The target is a HicB-like antitoxin domain protein from a toxin-antitoxin system, and the sequence used here may be just one domain of it.

Target sequence: MRKVIQFSIYKGDLYYVAEGINIPVVTQGKTLDELINNLKEALQLFLEDEDLSKYDIQTNPAIIANIELNNLIYA

The binding site takes in the target's N-terminal segment, a strand near its C-terminus and the neighbouring helices. A 91-residue minibinder pairs its own first strand with that strand, while its helices and loops reach the surface on either side.

Starting binder: GLSVYDIFVKGKLTEKQIEALEEFVEKFEDADAEDYITDEELKRIPEGHAILAILPEGVAFIIPLPKTMTAEDVRKEMVARAKYLIEKAKQ

Here is the predicted structure of the unmutated complex.
């Protein structure tokens, strides 16, 4: 079972978007800080109703994401 | 290029933030690399990307991904970065 929940983060025209790789969660934010806060909130809600073992994820997983470095320069 | 091991950690770390980093180290120091990220997942990450770890208490940190890193290298670098942040906080 995996120890992580994975997201991919990219910037669209106006918003950063985080898309779950191993779970069906998608969220967005106007800044990277806002995106991270919204991601945590969306994940908390998802976990209230879902069993992580269904996704091959152990309890208390870490959260990781891949993001293009250029987006970090502008954040 | 920006280097930015501490992008989402501003100022001095609180005790709770240090605890979050310590829990990350404990969880992943002896983990199998494939439990963290797989070599296949690394191959799918575009060039110019980095791995961001998002921890409790508002802690986040980043490791750039040069193309030559294996899953084991990524895990080790993430743990090493977390340990560095803990050690820096003691100064």
């Amino acid at each position: 079972m995996r120890k992580v929940i994975q997201f991919s983060i990219y910037k669209g025209d106006l918003y950063y978007v985080a898309e779950g790789i191993n779970i069906p969660v998608v969220t967005q934010g106007k800044t990277l800080d806002e995106l991270i806060n919204n991601l945590k909130e969306a994940l908390q809600l998802f976990l209230e109703d879902e069993d992580l073992s269904k996704y091959d994820i152990q309890t208390n997983p870490a959260i990781i994401a891949n993001i293009e470095l250029n987006n970090l320069i502008y954040a | 290029g920006l280097s930015v091991y501490d992008i989402f950690v501003k100022g001095k770390l609180t005790e709770k933030q240090i605890e979050a980093l310590e829990e990350f180290v404990e969880k992943f120091e002896d983990a199998d690399a494939e439990d963290y990220i797989t070599d296949e997942e690394l191959k799918r990450i575009p060039e110019g990307h980095a791995i961001l770890a998002i921890l409790p208490e508002g802690v986040a940190f980043i490791i750039p991904l040069p193309k030559t890193m294996t899953a084991e290298d990524v895990r080790k670098e993430m743990v090493a970065r977390a340990k560095y942040l803990i050690e820096k906080a003691k100064q």

What follows is a ranked series of binder variants. Each step mutates the best design so far, called the baseline, and is compared with it. All structures and binding outcomes come from computation, not measurement.

## Step 1: A53L

Ala53, in the binder's first strand, only grazes target Ile63. How would you describe the impact of A53L on binding?

Result: Negative, most likely. Leucine makes only glancing contact with target Ile63 and Ile64, so its extra bulk seems to buy little. The contacts show no clear cause for the drop.

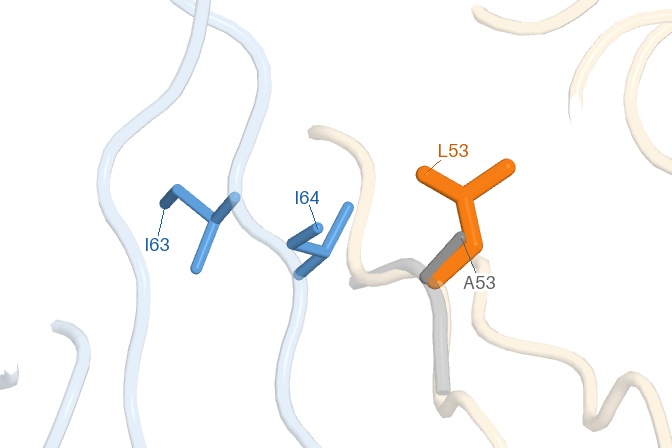
A53L beside target Ile63 and Ile64, with the old side chain in gray, the new one in orange and target residues in blue. The close-ups each come from a single predicted structure, whose polar contacts are dashed; the text follows the consensus of the predictions, so the two can differ.

## Step 2: H49G

In the same binder strand, His49 hydrogen-bonds to target Asn66 and rests against target Ile67 and Glu68. Does binding rise after H49G?

Result: No, it is predicted to fall sharply. Glycine loses the hydrogen bond and merely brushes target Ile67, Glu68 and Leu69. Besides removing a useful side chain, it may loosen the strand.

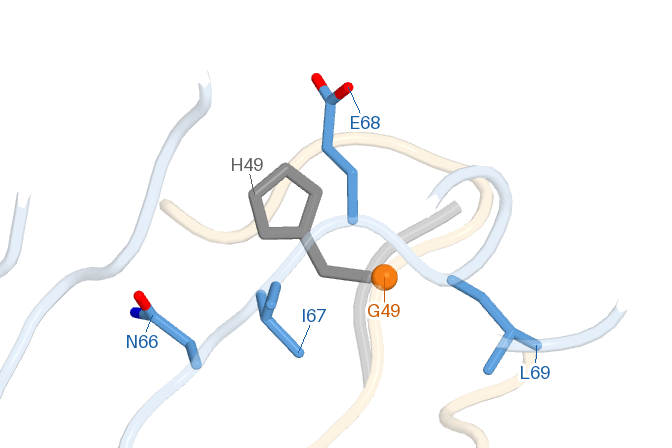
H49G with target Asn66, Ile67, Glu68 and Leu69.

## Step 3: A50L

The binder's Ala50 pairs its backbone with target Ile67 and sits against target Leu69. Would you expect A50L to destabilise the complex?

Result: Yes, the complex is likely much less stable. Leucine keeps both contacts and also reaches target Leu72, so the contacts alone do not explain the loss. One possibility is that the space comfortably fits only a small side chain.

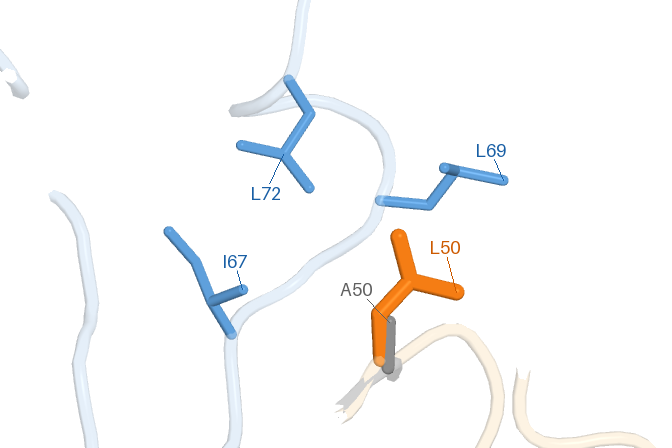
A50L with target Ile67, Leu69 and Leu72.

## Step 4: G48I

Gly48, in the loop leading into the binder's first strand, shares a backbone hydrogen bond with target Leu69. Does G48I improve or worsen binding?

Result: It worsens predicted binding greatly. The backbone bond disappears, and isoleucine only skims target Ile67. Next door, binder His49 loses its hold on target Asn66 and Ile67, and new packing elsewhere fails to compensate. Glycine probably allows a backbone shape that branched isoleucine resists.

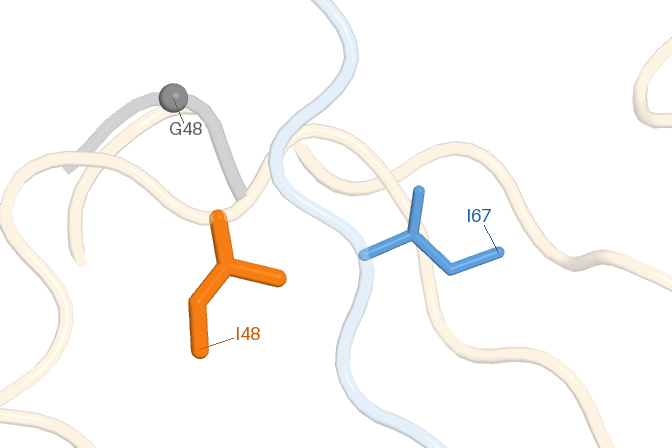
G48I beside target Ile67.

## Step 5: H49A

The baseline still has His49, bonded to target Asn66 and lying against target Ile67 and Glu68. Before H49A goes on the order sheet, does it hurt binding?

Result: Yes, binding is expected to suffer. Alanine, like glycine, keeps only faint contacts here. Both replacements lose ground, suggesting that the histidine side chain matters. Alanine may cost less because it keeps the backbone firmer.

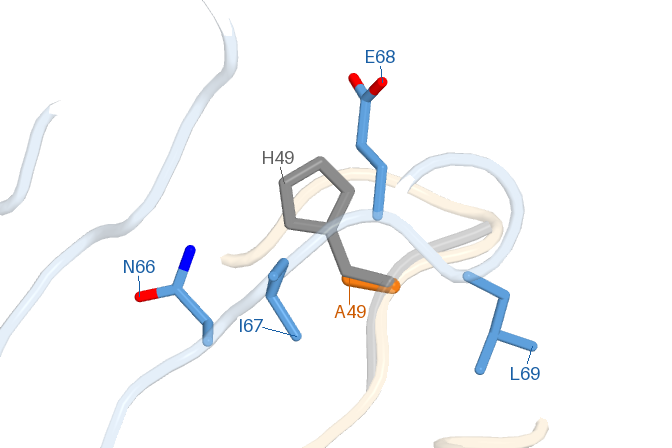
H49A against the target stretch from Asn66 to Leu69.

## Step 6: I7L and L55Y

The binder's loop residue Ile7 lightly touches target Leu72, while the backbone of its strand residue Leu55 hydrogen-bonds to target Lys40. What impact do I7L and L55Y have together?

Result: Most likely a negative one. Neither new residue holds a consistent contact with the target, although binder Met78 now meets target Ile64. The lost hydrogen bond could be responsible, but the two mutations cannot be separated.

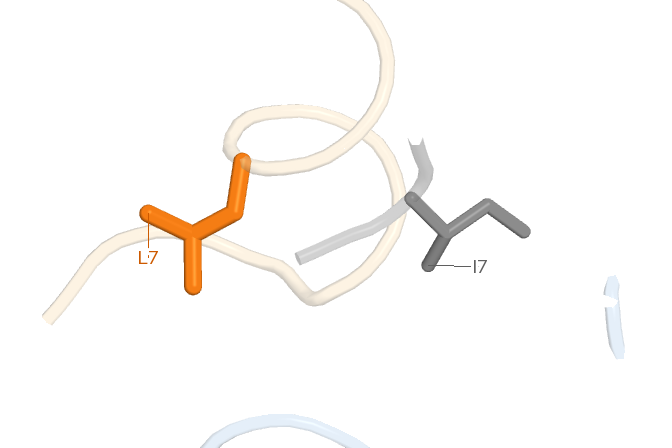
I7L, with the old binder laid onto the new pose and no target residue close enough to draw.

## Step 7: E41Q

Glu41, in the binder's second helix, forms a salt bridge with target Arg2. Does binding go up with E41Q?

Result: No, predicted binding stays about flat, and the baseline keeps Glu41. Glutamine gives up the charge but still hydrogen-bonds to target Arg2, which suggests that a neutral polar partner is enough.

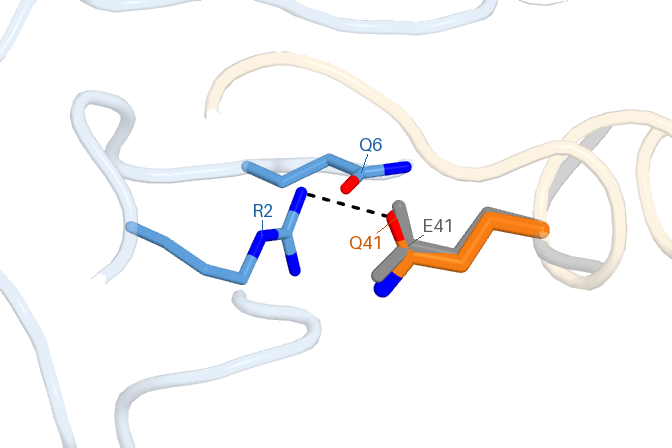
E41Q with target Arg2 and Gln6.

## Step 8: L52I

Midway along the binder's first strand, Leu52 pairs its backbone with target Ala65. Would L52I destabilise the complex?

Result: No, stability likely stays about the same, so Leu52 remains. Isoleucine preserves the pairing and adds packing against target Ile67, while the binder's first helix loses contacts with target Lys3 and Val4. These changes may offset each other.

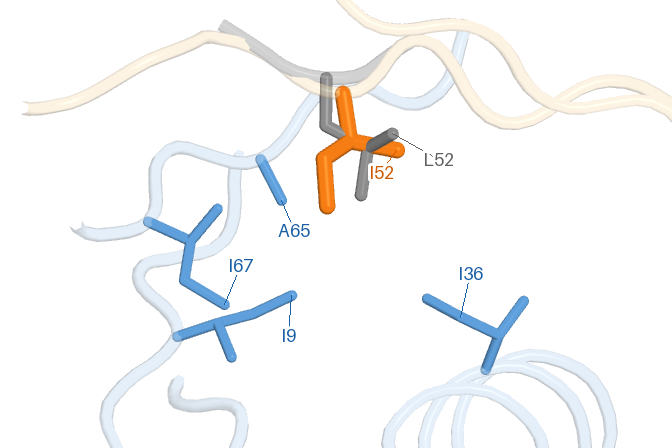
L52I among target Ile9, Ile36, Ala65 and Ile67.

## Step 9: A31I and L52E

Ala31, in a binder loop, leans on target Lys3, and binder Leu52 makes its backbone bond to target Ala65. Do A31I and L52E improve or worsen binding?

Result: They worsen modelled binding by a wide margin. Both contacts survive, but binder Ile54 parts from target Ile36, and binder Lys27 loses its bond to target Lys3. A charged glutamate facing hydrophobic target residues is a plausible cause, though A31I may contribute.

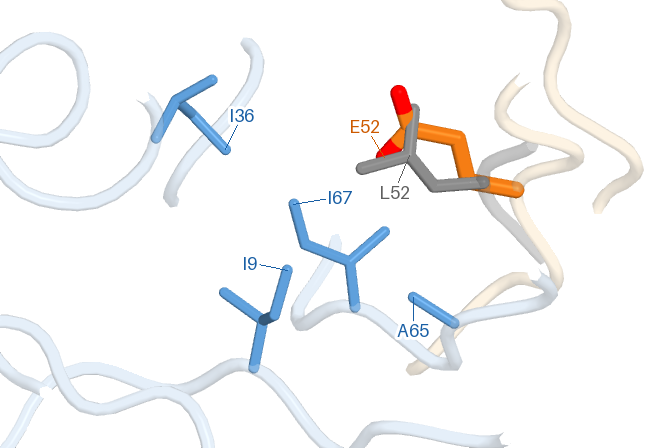
L52E among target Ile9, Ile36, Ala65 and Ile67.

## Step 10: D35P and I54T

The binder's loop residue Asp35 lies against target Lys3, and their backbones hydrogen-bond. Its strand residue Ile54 pairs with target Ile63 and nestles against both that residue and target Ile36. Before we order D35P with I54T, does the pair hurt binding?

Result: Yes, predicted binding suffers badly. No reliable pose emerges, so the new contacts are unknown. Proline restricts the backbone and lacks an amide hydrogen, while threonine offers less hydrophobic surface than isoleucine. Either could be to blame.

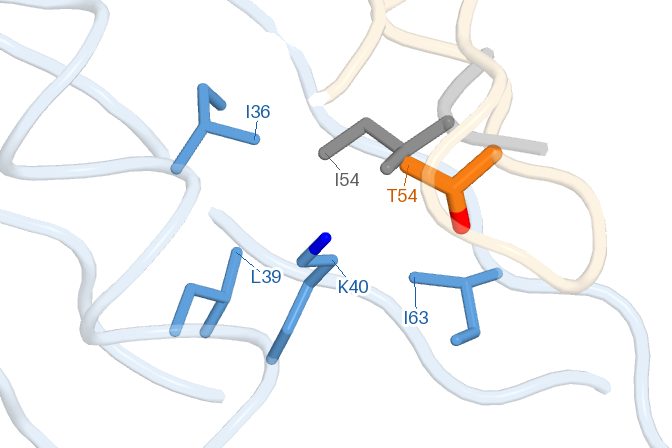
I54T with target Ile36, Leu39, Lys40 and Ile63.

## Step 11: E41I

Back in the binder's second helix, Glu41 holds its salt bridge to target Arg2. How would you describe the effect of E41I?

Result: Negative, most likely. Isoleucine scarcely reaches target Arg2 and Gln6, and other contacts with the target's N-terminal segment drop away. Since glutamine is tolerated, the loss probably reflects a missing polar bond more than a missing charge.

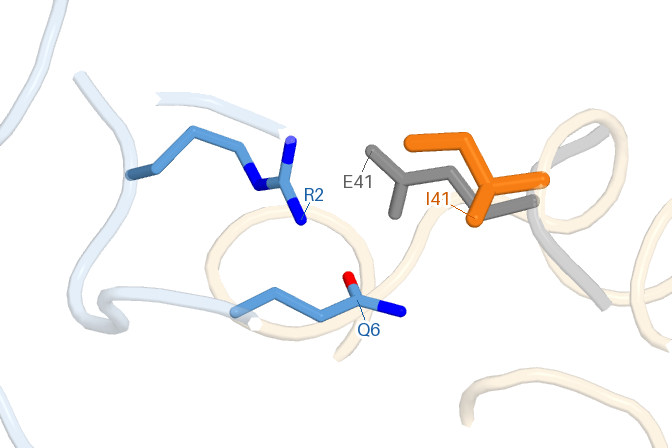
E41I with target Arg2 and Gln6.

## Step 12: D35E

The binder's Asp35 meets target Lys3 through packing and a backbone hydrogen bond. Does binding rise after D35E?

Result: Yes, it is predicted to rise, and D35E joins the baseline. Glutamate keeps both interactions and adds a salt bridge to the same lysine, probably because its extra methylene brings the charge within reach. Binder Lys27 also settles against that lysine as binder Ala31 loses contact.

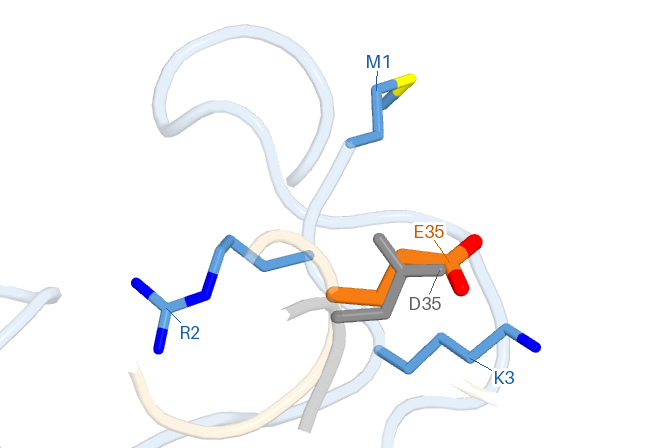
D35E with target Met1, Arg2 and Lys3.

## Step 13: F28Y and I51L

Phe28, in the binder's first helix, presses against target Lys3, Val4 and Ala62. In its first strand, Ile51 rests on target Asn66. Would you expect F28Y and I51L to destabilise the complex?

Result: No, stability is likely about unchanged, and the pair is not kept. Tyrosine adds hydrogen bonds to the backbone of target Lys3 and Ala62 but no longer packs against target Val4. Leucine keeps the contact with target Asn66. The new bonds may only repay the cost of taking a hydroxyl out of water.

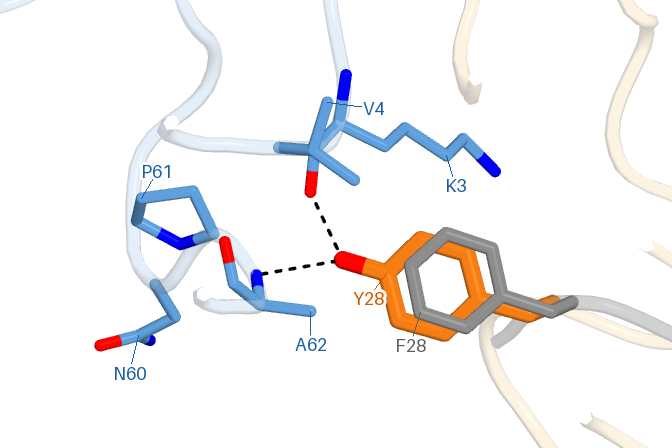
F28Y with target Lys3, Val4, Asn60, Pro61 and Ala62.

## Step 14: I62A

Ile62, in the binder's second strand, sits against target Leu72. Can you tell whether I62A improves or worsens binding?

Result: It improves predicted binding and is carried forward. Alanine hardly touches target Leu72, so no added contact explains the gain. A smaller side chain might let the target's C-terminal helix settle more comfortably.

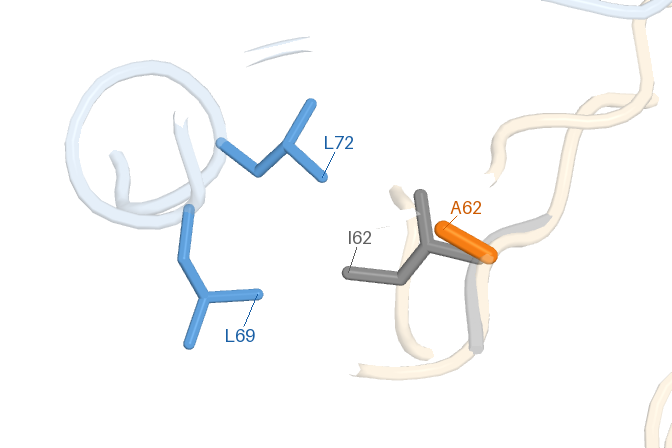
I62A beside target Leu69 and Leu72.

## Step 15: Y36F and I51L

In the current baseline, the binder's loop residue Tyr36 lies against target Val4 and Ile64, and its Ile51 against target Asn66. Before Y36F and I51L go on the order sheet, do they hurt binding?

Result: No, they are predicted to help, and both enter the baseline. Phenylalanine keeps the ring's packing, and its backbone bonds to target Arg2. Leucine reaches target Ile64 as well as Asn66. A better hydrophobic fit around target Ile64 is plausible, but neither mutation is tested alone, so the credit belongs to the pair.

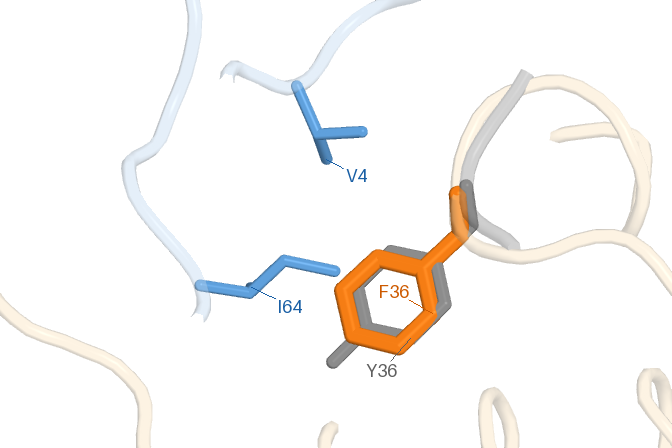
Y36F with target Val4 and Ile64.

## Step 16: L51N and L52V

The binder's Leu51 now covers target Ile64 and Asn66, while its Leu52 pairs with target Ala65. What is the impact of L51N with L52V?

Result: Probably negative. Asparagine trades the packing for a hydrogen bond to target Asn66, and binder His49 loses its own bond to that residue. Valine keeps the backbone pairing and rests on target Ala65, while binder Phe24 loses contact with target Ala62. Reduced hydrophobic cover may explain the drop, though either mutation could contribute.

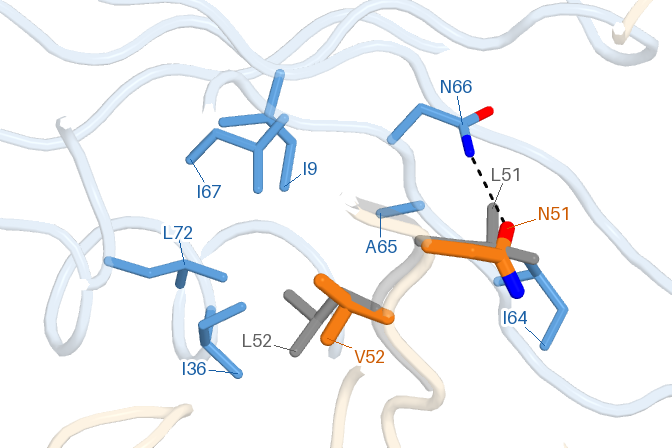
L51N and L52V with target residues including Ile64, Ala65, Asn66 and Ile67.

## Step 17: E41D

The binder's Glu41 now hydrogen-bonds to target Gln6 as well as bridging to target Arg2. Does E41D raise binding?

Result: No, computed binding stays about level, and Glu41 remains. The shorter aspartate keeps the salt bridge, which may be sufficient, but loses the bond to target Gln6. Binder Glu35 swaps its bridge to target Lys3 for a hydrogen bond to target Gln58, and binder Ile37 gains packing, so gains and losses may balance.

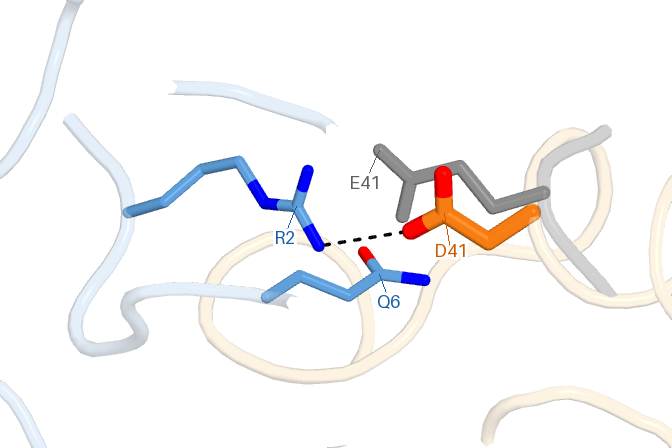
E41D with target Arg2 and Gln6.

## Step 18: F36D and L52F

The binder's Phe36 packs against target Val4 and Ile64 and bonds through its backbone to target Arg2. Binder Leu52 still pairs with target Ala65. Would F36D and L52F destabilise the complex?

Result: Yes, the complex is likely destabilised a great deal. Aspartate keeps the backbone bond but loses the ring's packing. The new Phe52 stays paired and reaches target Ile67, while further along the strand the contacts with target Ile36 and Lys40 vanish. Lost hydrophobic contact in the loop and crowding at the strand could both contribute.

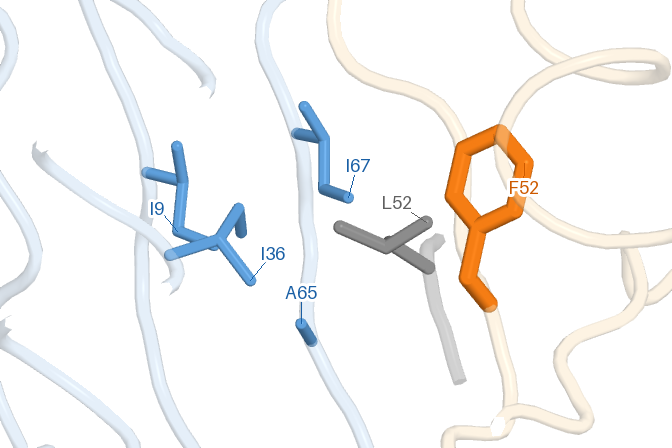
L52F among target Ile9, Ile36, Ala65 and Ile67.

## Step 19: I54W

The binder's Ile54 fits against target Ile36 and Ile63 and pairs its backbone with the latter. Does I54W improve or worsen binding?

Result: It worsens predicted binding. Tryptophan keeps those contacts and spreads onto target Leu39 and Lys40. However, binder Leu55 loses its bond to target Lys40, and binder Glu35 its bridge to target Lys3. The large ring may nudge the binder out of position.

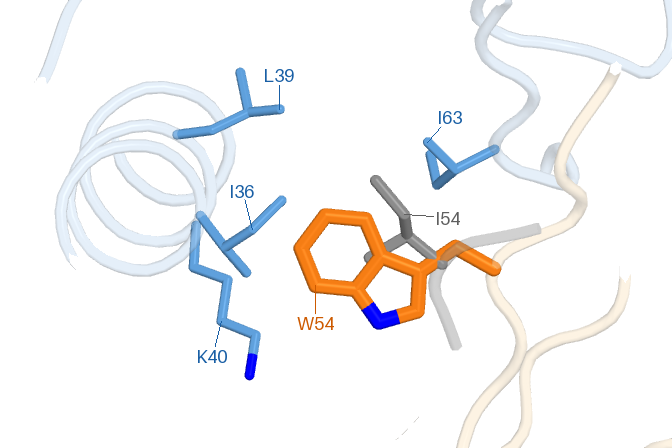
I54W with target Ile36, Leu39, Lys40 and Ile63.

## What this target wants from a binder

The best design overall is the baseline from step 15, carrying D35E, Y36F, I51L and I62A. Its predicted binding is far better than that of the start, and its interface is modelled with confidence.

Final binder: GLSVYDIFVKGKLTEKQIEALEEFVEKFEDADAEEFITDEELKRIPEGHALLAILPEGVAFAIPLPKTMTAEDVRKEMVARAKYLIEKAKQ

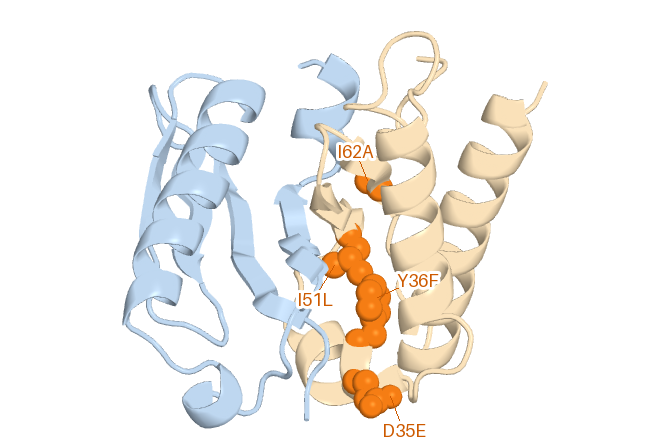
The whole final complex, with the target in pale blue, the binder in pale orange and the side chains that differ from the start as orange spheres.

The predictions favor a binder whose residues 48, 50, 52 and 54 pair through their backbones with target Leu69, Ile67, Ala65 and Ile63. Along that binder stretch, they prefer glycine at 48, histidine at 49 to engage target Asn66, and small alanines at 50 and 53. Medium-sized hydrophobic side chains suit 51, 52 and 54. In the binder's second strand, alanine does better than isoleucine at 62.

Around the target's N-terminus, the predictions favor glutamate at binder position 35 for target Lys3, and an acidic or amide side chain at 41 for target Arg2. The best design covers the nearby target Val4, Ala62 and Ile64 with its phenylalanines at 24, 28 and 36, although the evidence for Phe36 and Leu51 comes from paired mutations.

They argue against adding bulk at binder positions 48, 50, 53 or 54, trimming His49, or making 41 hydrophobic. Less certainly, because these come in pairs, they also disfavor acids at 36 or 52, polar residues at 51 or 54, and proline at 35. Extra contacts alone are a poor guide: A50L and I54W both touch more of the target, and both lower predicted binding.